Biochemist: The target is pyridoxamine 5-phosphate oxidase from Acetobacterium: MNEVISYLNECGVFFISTVDGAKPKVRPFGFVMDYEGKLCICTSNKKPFFSQIKSNPSVEICSSKGAKWMRLQGNAVVCTTPESQAKALAVMPMLSGMYSVGDGSFEIIAIEDGIADFNTMTGEHHQVTL

The starting design is a 91-residue minibinder: QQKKLSAKEAIDLAEDFLKEMSENGEDFNDEDSERMEELLQILFAAYGEKHADDSDDDEFDFFIAMYRRARKNDHEGLKELMKIIIKALKQ

A model of the two together, with the target as the first chain:
């Protein structure tokens, strides 16, 4: 867990892929936190991303920096509560420009059953289970 | 009834800061860093208010990504983020 979140923070931007029927979809994300031992991201429930994970929770996160990259495969699970929303806003206050606790659209999503694969250009590989 | 900074007010403050920083060259002290964080908060709030009814998958998330990558030590990255948000507010 710590290695995955640390790496995503180091990269800054990461990309989350989803399934939309028979089609892959992907978009950038910038927010991640450790919430009660789970890797969590946030979104608006008005976005296609949210509809896609409700229909099929299977996701993969890809991120890279320099000669190293990571792929994290897992299941996206809604874990929105006033407490998880408040924690996200405390971790990244800039989110309050768009979101607030209880606004009806702000969602917190945990990545469960995650398996992360780390790779380097020199051929090193290791795996972390979430 | 409380007045918030309008997009125009937020842009004016941020542009004045950017002009001052370009005129001072390389000097970037702790006060400048704190002011930049404050201005970014103001710009993010102005952006969110302008786009309150329309969330784009890419724009806001990408701004957050840029901020998270730059916020520790990348003052040039934070200045670039300010310029990008200002441009988005002007559209």
């Amino acid at each position: 867990m710590n290695e995955v979140i640390s790496y995503l923070n180091e990269c800054g931007v990461f990309f989350i892929s989803t399934v939309d029927g028979a089609k892959p979809k992907v978009r950038p994300f910038g927010f991640v936190m450790d919430y009660e031992g789970k890797l969590c991201i946030c979104t608006s429930n008005k976005k296609p991303f949210f509809s896609q994970i409700k229909s099929n929770p299977s996701v993969e996160i890809c991120s890279s920096k320099g000669a190293k990259w990571m792929r994290l495969q897992g299941n996206a699970v809604v874990c929105t509560t006033p407490e998880s929303q408040a924690k996200a806003l405390a971790v990244m206050p800039m989110l309050s420009g768009m979101y607030s606790v209880g606004d009806g659209s702000f969602e917190i999503i945990a990545i469960e059953d995650g398996i992360a694969d780390f790779n380097t250009m020199t051929g090193e590989h290791h795996q972390v289970t979430l | 009834q409380q007045k918030k900074l309008s997009a125009k007010e937020a842009i004016d403050l941020a542009e004045d800061f950017l002009k001052e920083m370009s005129e001072n060259g390389e000097d970037f002290n702790d006060e400048d860093s704190e002011r930049m964080e404050e201005l970014l908060q103001i710009l993010f709030a102005a952006y969110g208010e302008k786009h309150a009814d329309d969330s784009d998958d890419d724009e806001f998330d990408f701004f957050i990504a840029m901020y998270r990558r730059a916020r520790k030590n990348d003052h040039e990255g934070l200045k670039e983020l300010m310029k990008i948000i200002i441009k988005a507010l002007k559209q």

How does it sit on the target?

Structural biologist: The structures and binding changes here are all computed predictions, not observations. The binder's helix 3 makes most of the contact. Its F60, I64 and Y67 cover a hydrophobic patch around target M92, M94, L95 and M98, while F62 and A65 meet target P28 and V13, respectively. Binder D61 forms a salt bridge with target K47, and R68 hydrogen-bonds to target N9. From helix 2, Q41 and F44 rest against target M94, and Y47 against target M98.

Biochemist: True or false: the A65G variant would outperform the starting design.

Structural biologist: True, it is predicted to bind better. Alanine in helix 3 presses against target V13, whereas glycine only skims target G12, V13 and G30. Binder D61 gains contact with target F29, and R69 with target C11, so removing the methyl probably lets the helix settle closer. This variant becomes the parent, the design that further mutations build on.

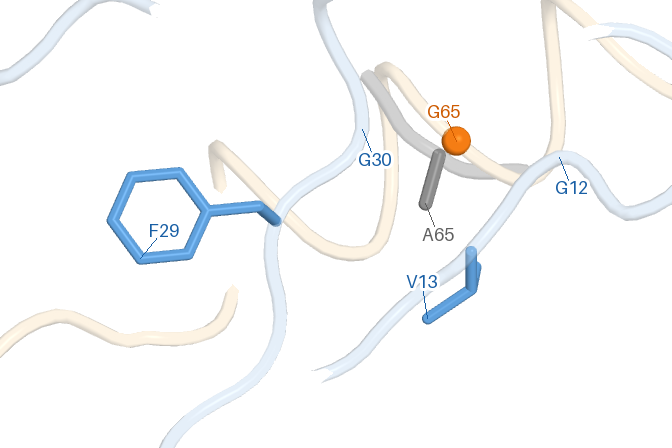
A65G, with the old side chain in gray, the new residue in orange, and target G12, V13, F29 and G30 in blue. Here and below, any dashes link polar atoms that lie close in one sampled model; the text counts only contacts that most of the models share.

Biochemist: How would D57H, D61K, F62I and G65L change engagement with the target?

Structural biologist: They greatly weaken predicted engagement. No reliable bound arrangement emerges, so I can only infer why: lysine puts a positive charge where D61 pairs with target K47, and leucine adds bulk where even alanine seems too large.

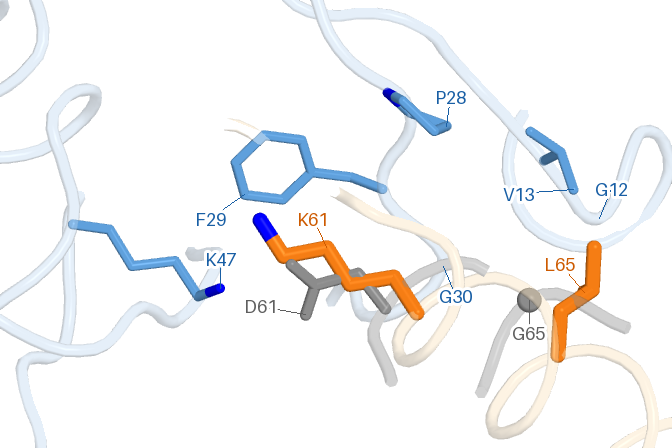
D61K and G65L, with target G12, V13, P28, F29, G30 and K47.

Biochemist: Is the variant with L40F, G48M, S55T and R71Y stronger or weaker than the parent?

Structural biologist: Much weaker, by prediction. F40 and M48 lean on target M94 and M98, respectively, but T55 loosens the loop's contact with target K46, and binder D53 loses its salt bridge to that lysine. The added hydrophobic contact apparently cannot compensate.

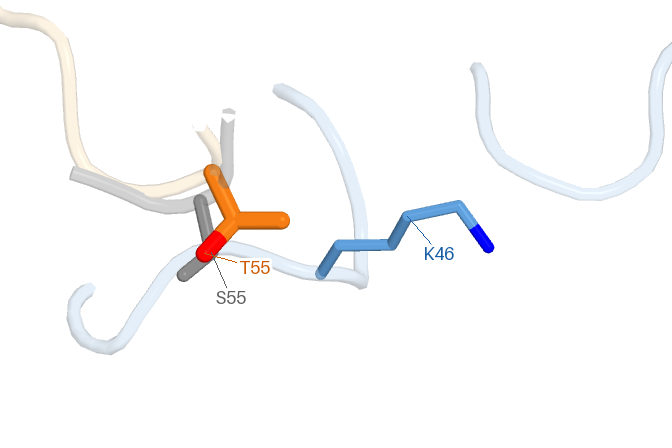
S55T beside target K46.

Biochemist: Would E49M, D57Y, F60Y and I64T hurt how the binder sticks?

Structural biologist: Yes, they are predicted to hurt badly. I64 nestles among target G30, F31, M92, M94 and L95; the smaller, polar threonine keeps only G30 and M92. Y60 loses target L95, and Y57 lacks the backbone hydrogen bond to target K47. Poorer hydrophobic packing is a plausible cause, though no mutation is isolated.

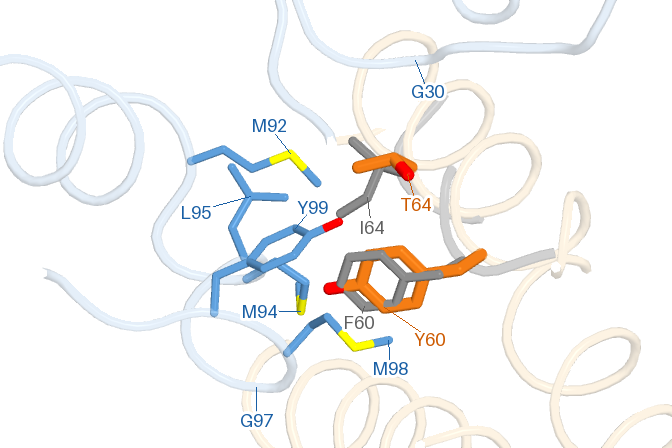
I64T and F60Y, with target G30, M92, M94, L95 and M98.

Biochemist: What do D61F, Y67G, R68N and R69L do to binding?

Structural biologist: They sharply weaken modelled binding. F61 reaches target C42 and T43 but gives up the salt bridge to target K47. Glycine removes the ring that covers target M92 and M94, N68 no longer reaches target N9, and L69 leaves target C11. Any of these losses could contribute.

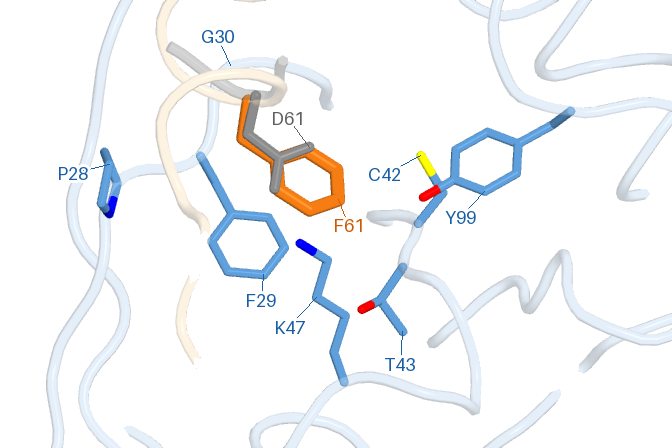
D61F among target F29, G30, C42, T43 and K47.

Biochemist: True or false: F60I alone would outperform the parent.

Structural biologist: False, it is expected to bind far worse. Phenylalanine spans target L95 and M98, while isoleucine retains only M98. Binder I64 also loses target M94, and D53 its salt bridge to target K46. The ring's reach seems to help seat the surrounding interface in a way that a shorter, branched side chain cannot.

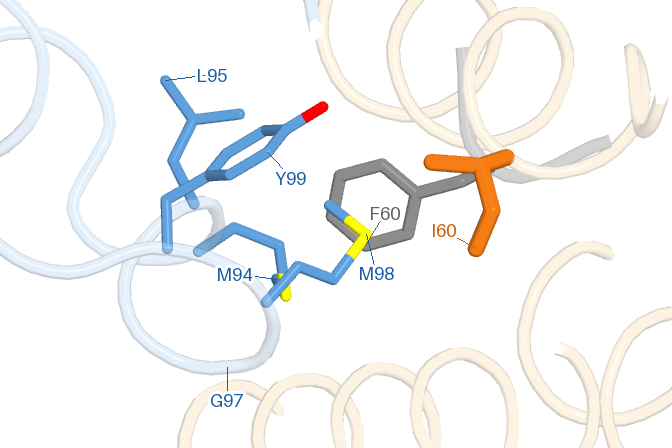
F60I, with target M94, L95, G97, M98 and Y99.

Biochemist: How would F44N, A45Y, D61Y and R69K change engagement?

Structural biologist: Computed engagement falls steeply. The complex is too uncertain to read new contacts from. In the parent, F44 lies against target M94 and D61 pairs with target K47, so losing a hydrophobic ring and a complementary charge may both matter.

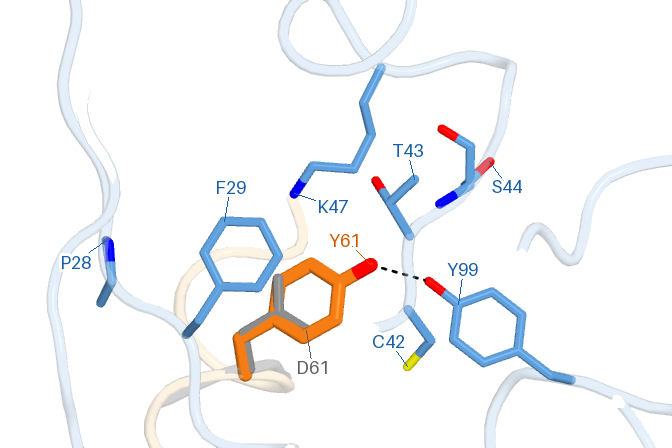
D61Y, with target P28, F29, C42, T43 and K47.

Biochemist: Do K4G, E31A, L40I and G48K make a stronger or weaker binder?

Structural biologist: A far weaker one in the prediction. Binder positions 4 and 31 make no lasting target contact before or after. I40 now meets target M94 and K48 meets target M98, but binder F44 comes off M94, and D53 and S55 let go of target K46. A long side chain at 48 may displace helix 2 and the following loop.

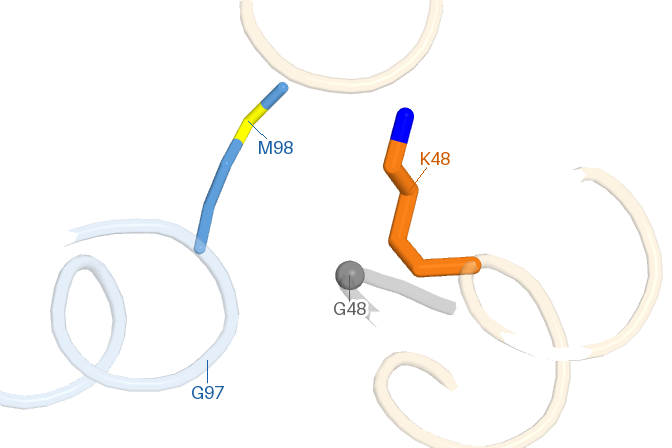
G48K beside target G97 and M98.

Biochemist: Would H51F, A52K, D61S and R68L hurt binding?

Structural biologist: Yes, they are predicted to hurt. S61 stays against target F29 but loses the salt bridge to target K47 and the backbone hydrogen bond with target G30. L68 keeps target M92 without arginine's hydrogen bonds, while binder positions 51 and 52 remain peripheral. The contacts don't tell us which loss matters most.

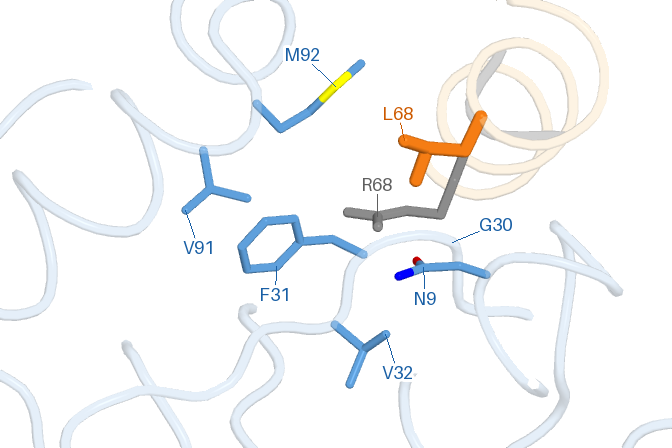
R68L, with target N9, G30, V32 and M92.

Biochemist: True or false: the variant with A45G, S55P, F62Y and R68A would outperform the parent.

Structural biologist: True, predicted binding improves, and this becomes the parent, still carrying A65G. Y62 keeps the ring contact with target V13 and P28, while G45 and P55 only brush the target. A68 gives up hydrogen bonds to target N9, G30 and V32, yet binder R71 gains one to the backbone of target V91, and F60 reaches target G97. Smaller side chains may allow a closer fit, and proline may stiffen the loop, but no single mutation can take the credit.

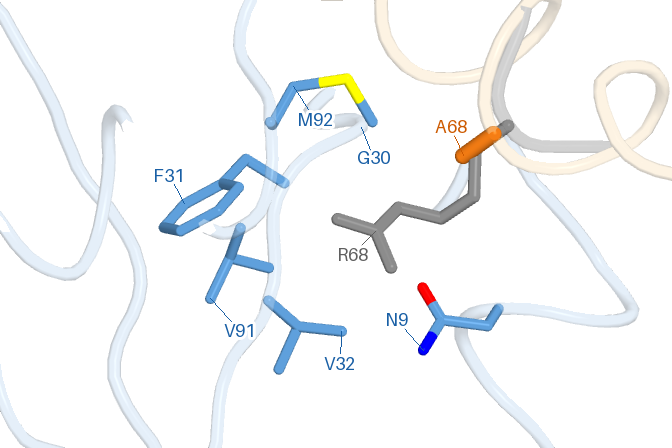
R68A, with target N9, G30, V32, V91 and M92.

Biochemist: How would L40M, P55D, Y62L and A68L change engagement?

Structural biologist: They are expected to weaken it greatly. The local contacts hardly explain that: L62 still meets target V13 and P28, D55 gains contact with target K46, and M40 and L68 remain marginal. Elsewhere, binder D61 loses target F29 and its backbone hydrogen bond with target G30, suggesting that helix 3 shifts.

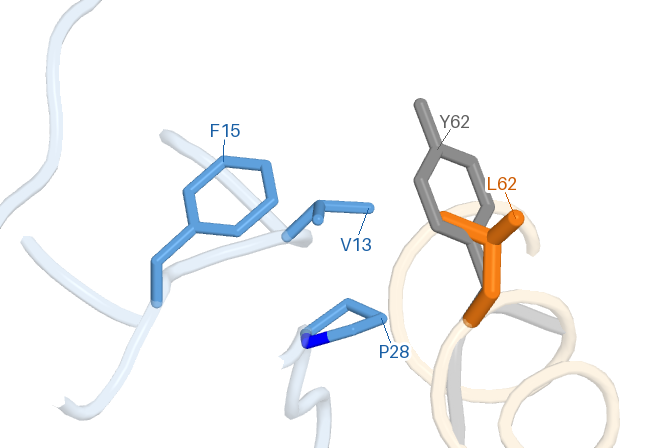
Y62L, with target V13, F15 and P28.

Biochemist: Is the G48H variant stronger or weaker than the parent?

Structural biologist: Much weaker, as modelled. Histidine rests on target G97 and M98, which glycine only grazes. However, binder F60 loses target G97, D61 loses target F29, and D57 loses its backbone hydrogen bond to target K47. I infer that a side chain here props the surfaces apart.

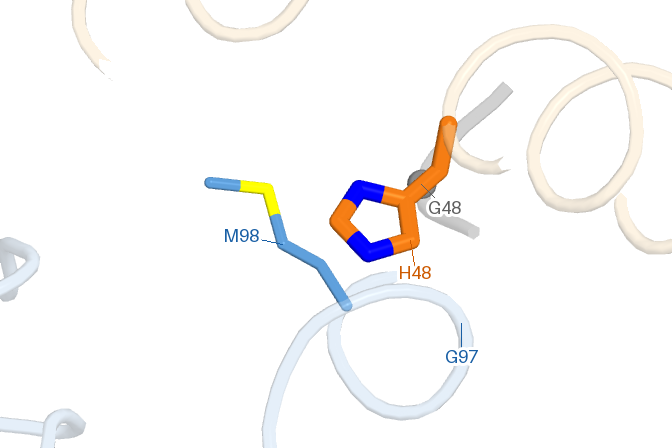
G48H beside target G97 and M98.

Biochemist: Would G65S hurt how the binder sticks?

Structural biologist: Yes, the predicted penalty is large. Serine presses on target V13, as the original alanine does. Binder D61 loses target F29 and the backbone hydrogen bond with target G30. Since alanine and serine each fare worse than glycine, there seems to be too little room for even a small side chain.

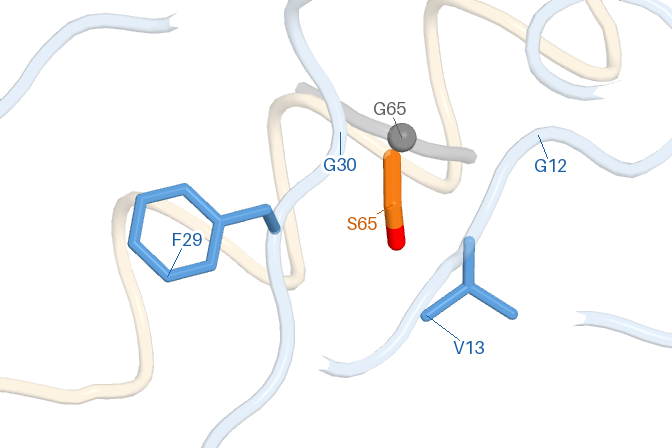
G65S, with target G12, V13, F29 and G30.

Biochemist: What does E80R do to binding?

Structural biologist: Nothing notable; predicted binding holds steady. Neither side chain at this helix 4 position keeps contact with the target, which probably explains why reversing the charge is tolerated. The parent retains E80.

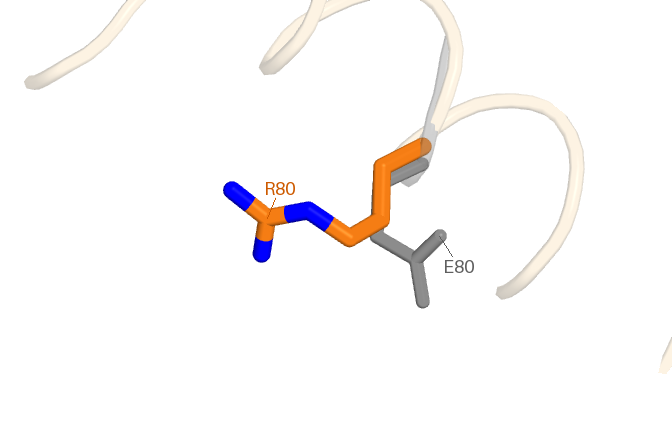
E80R, with no target residue close enough to be drawn.

Biochemist: True or false: K8E, Q41E, F44M and G48A together would outperform the parent.

Structural biologist: False, they are predicted to underperform. Binder position 8 is off the interface, and E41 still lies against target M94, but M44 largely loses phenylalanine's contact there. A48 meets target M98, while binder D61 loses its hold on target F29 and G30. Either the missing ring or the added methyl could contribute.

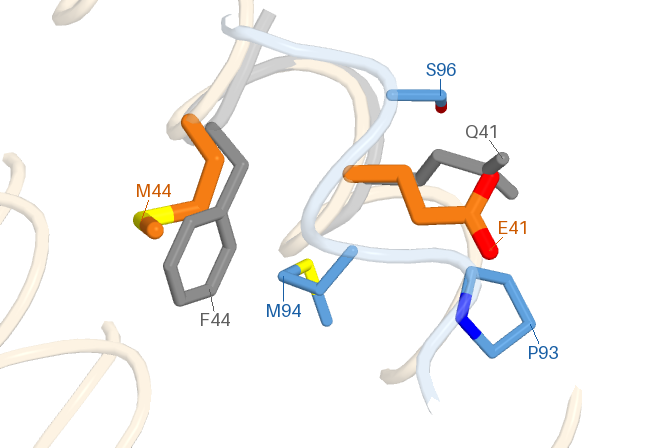
Q41E and F44M, with target P93, M94 and S96.

Biochemist: How would Q41V, G48M, A52L and R71I change engagement?

Structural biologist: Modelled engagement becomes far weaker. V41 keeps target M94, but L52 sits clear of the target and I71 loses the hydrogen bond to target V91. M48 only grazes target M98. Binder D57, F60 and D61 lose the same contacts as with G48H, which is consistent with crowding at 48.

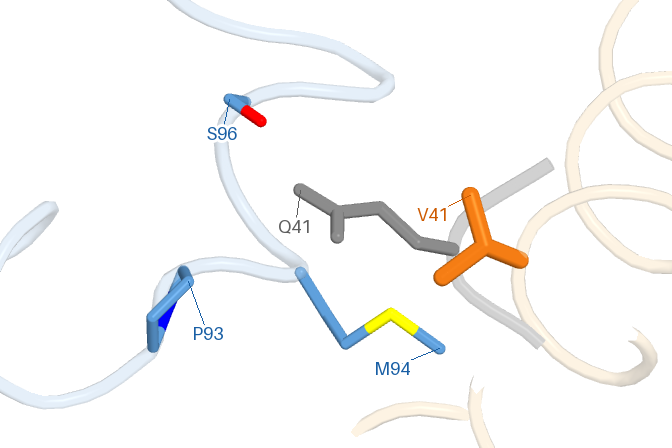
Q41V, with target P93, M94 and S96.

Biochemist: Is Q41T alone stronger or weaker?

Structural biologist: Neither; it is predicted to be about on par with the parent. Threonine lies against target M94 just as glutamine does, so this contact doesn't appear to need glutamine's length or amide. The parent keeps Q41.

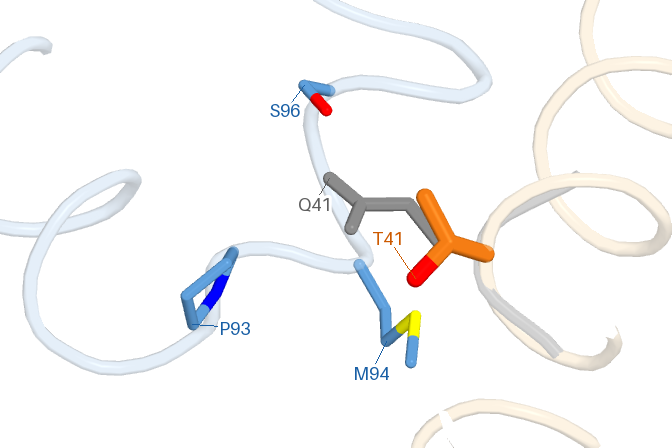
Q41T, with target P93, M94 and S96.

Biochemist: Would E37Y hurt binding?

Structural biologist: No, it is expected to have no real effect. Tyrosine in helix 2 makes fuller contact with target M94 than glutamate does, and binder L40 joins in. Extra contact with that already covered methionine seems to add little, and the mutation isn't carried forward.

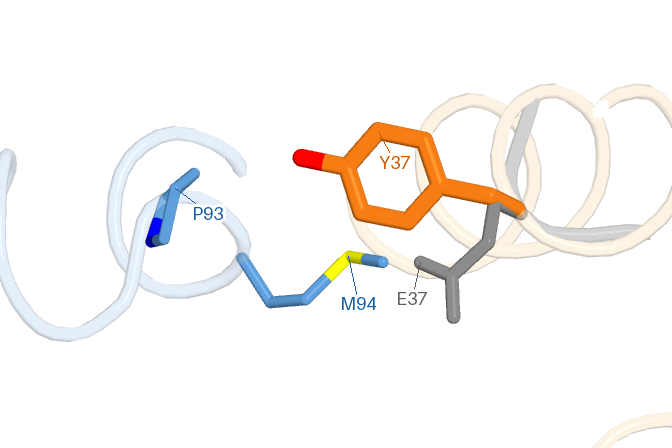
E37Y beside target P93 and M94.

Biochemist: What do Q41V, D53Y, D61L and I64L do to binding?

Structural biologist: They greatly weaken predicted binding. Y53 and L61 remove the salt bridges to target K46 and K47, and V41 only skims the surface. L64 keeps target G30, M92 and L95 but loses F31 and M94. Both charge pairing and side-chain shape may be involved.

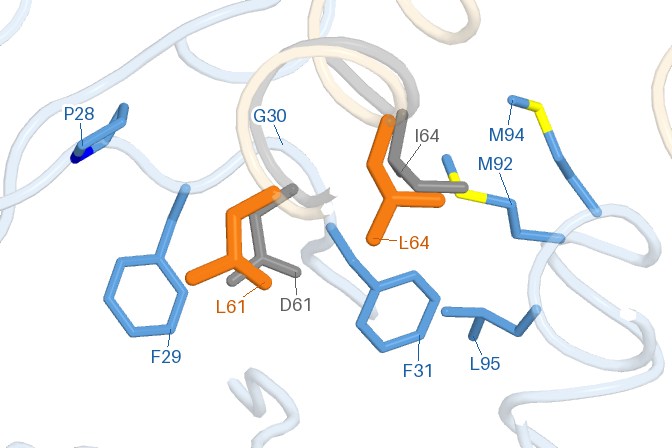
I64L and D61L, with target P28, F29, G30, F31, M92, M94 and L95.

Biochemist: Which design comes out best overall?

Structural biologist: The one carrying A45G, S55P, F62Y, A65G and R68A. It is predicted to bind far better than the start, with a confidently modelled interface: QQKKLSAKEAIDLAEDFLKEMSENGEDFNDEDSERMEELLQILFGAYGEKHADDPDDDEFDYFIGMYARARKNDHEGLKELMKIIIKALKQ

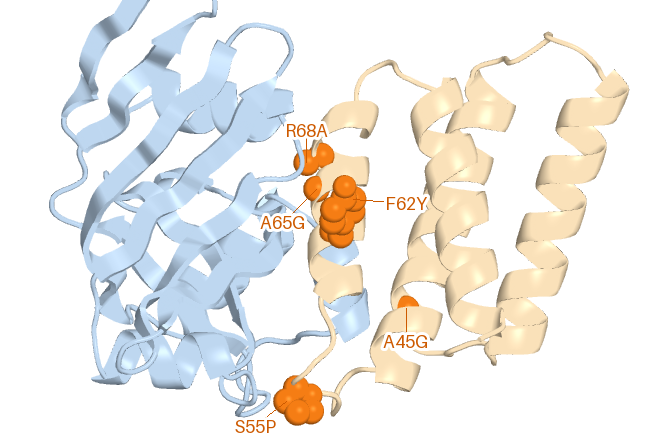
The final complex, with the target in pale blue, the binder in pale orange, and side chains that differ from the start as orange spheres.

Biochemist: So what does this target want from a binder?

Structural biologist: The predictions favor a closely seated helix 3, with F60, I64 and Y67 covering the target's methionine-rich patch, helped by F44 from helix 2. They also favor an aromatic residue at binder 62 against target V13 and P28, aspartates at 53 and 61 opposite target K46 and K47, and R71 reaching the backbone of target V91. Single mutations give the clearest support to phenylalanine at 60 and glycine at 48 and 65; the other preferences rest on contacts and combined mutations.

Binder positions 37, 41 and 80 tolerate the single substitutions tried, and R68's hydrogen bonds are dispensable in the final combination. The predictions argue against adding side chains at 48 or 65, replacing the ring at 60 with a shorter branched group, or gaining local contact at the expense of the salt bridges and D61's fit against target F29 and G30.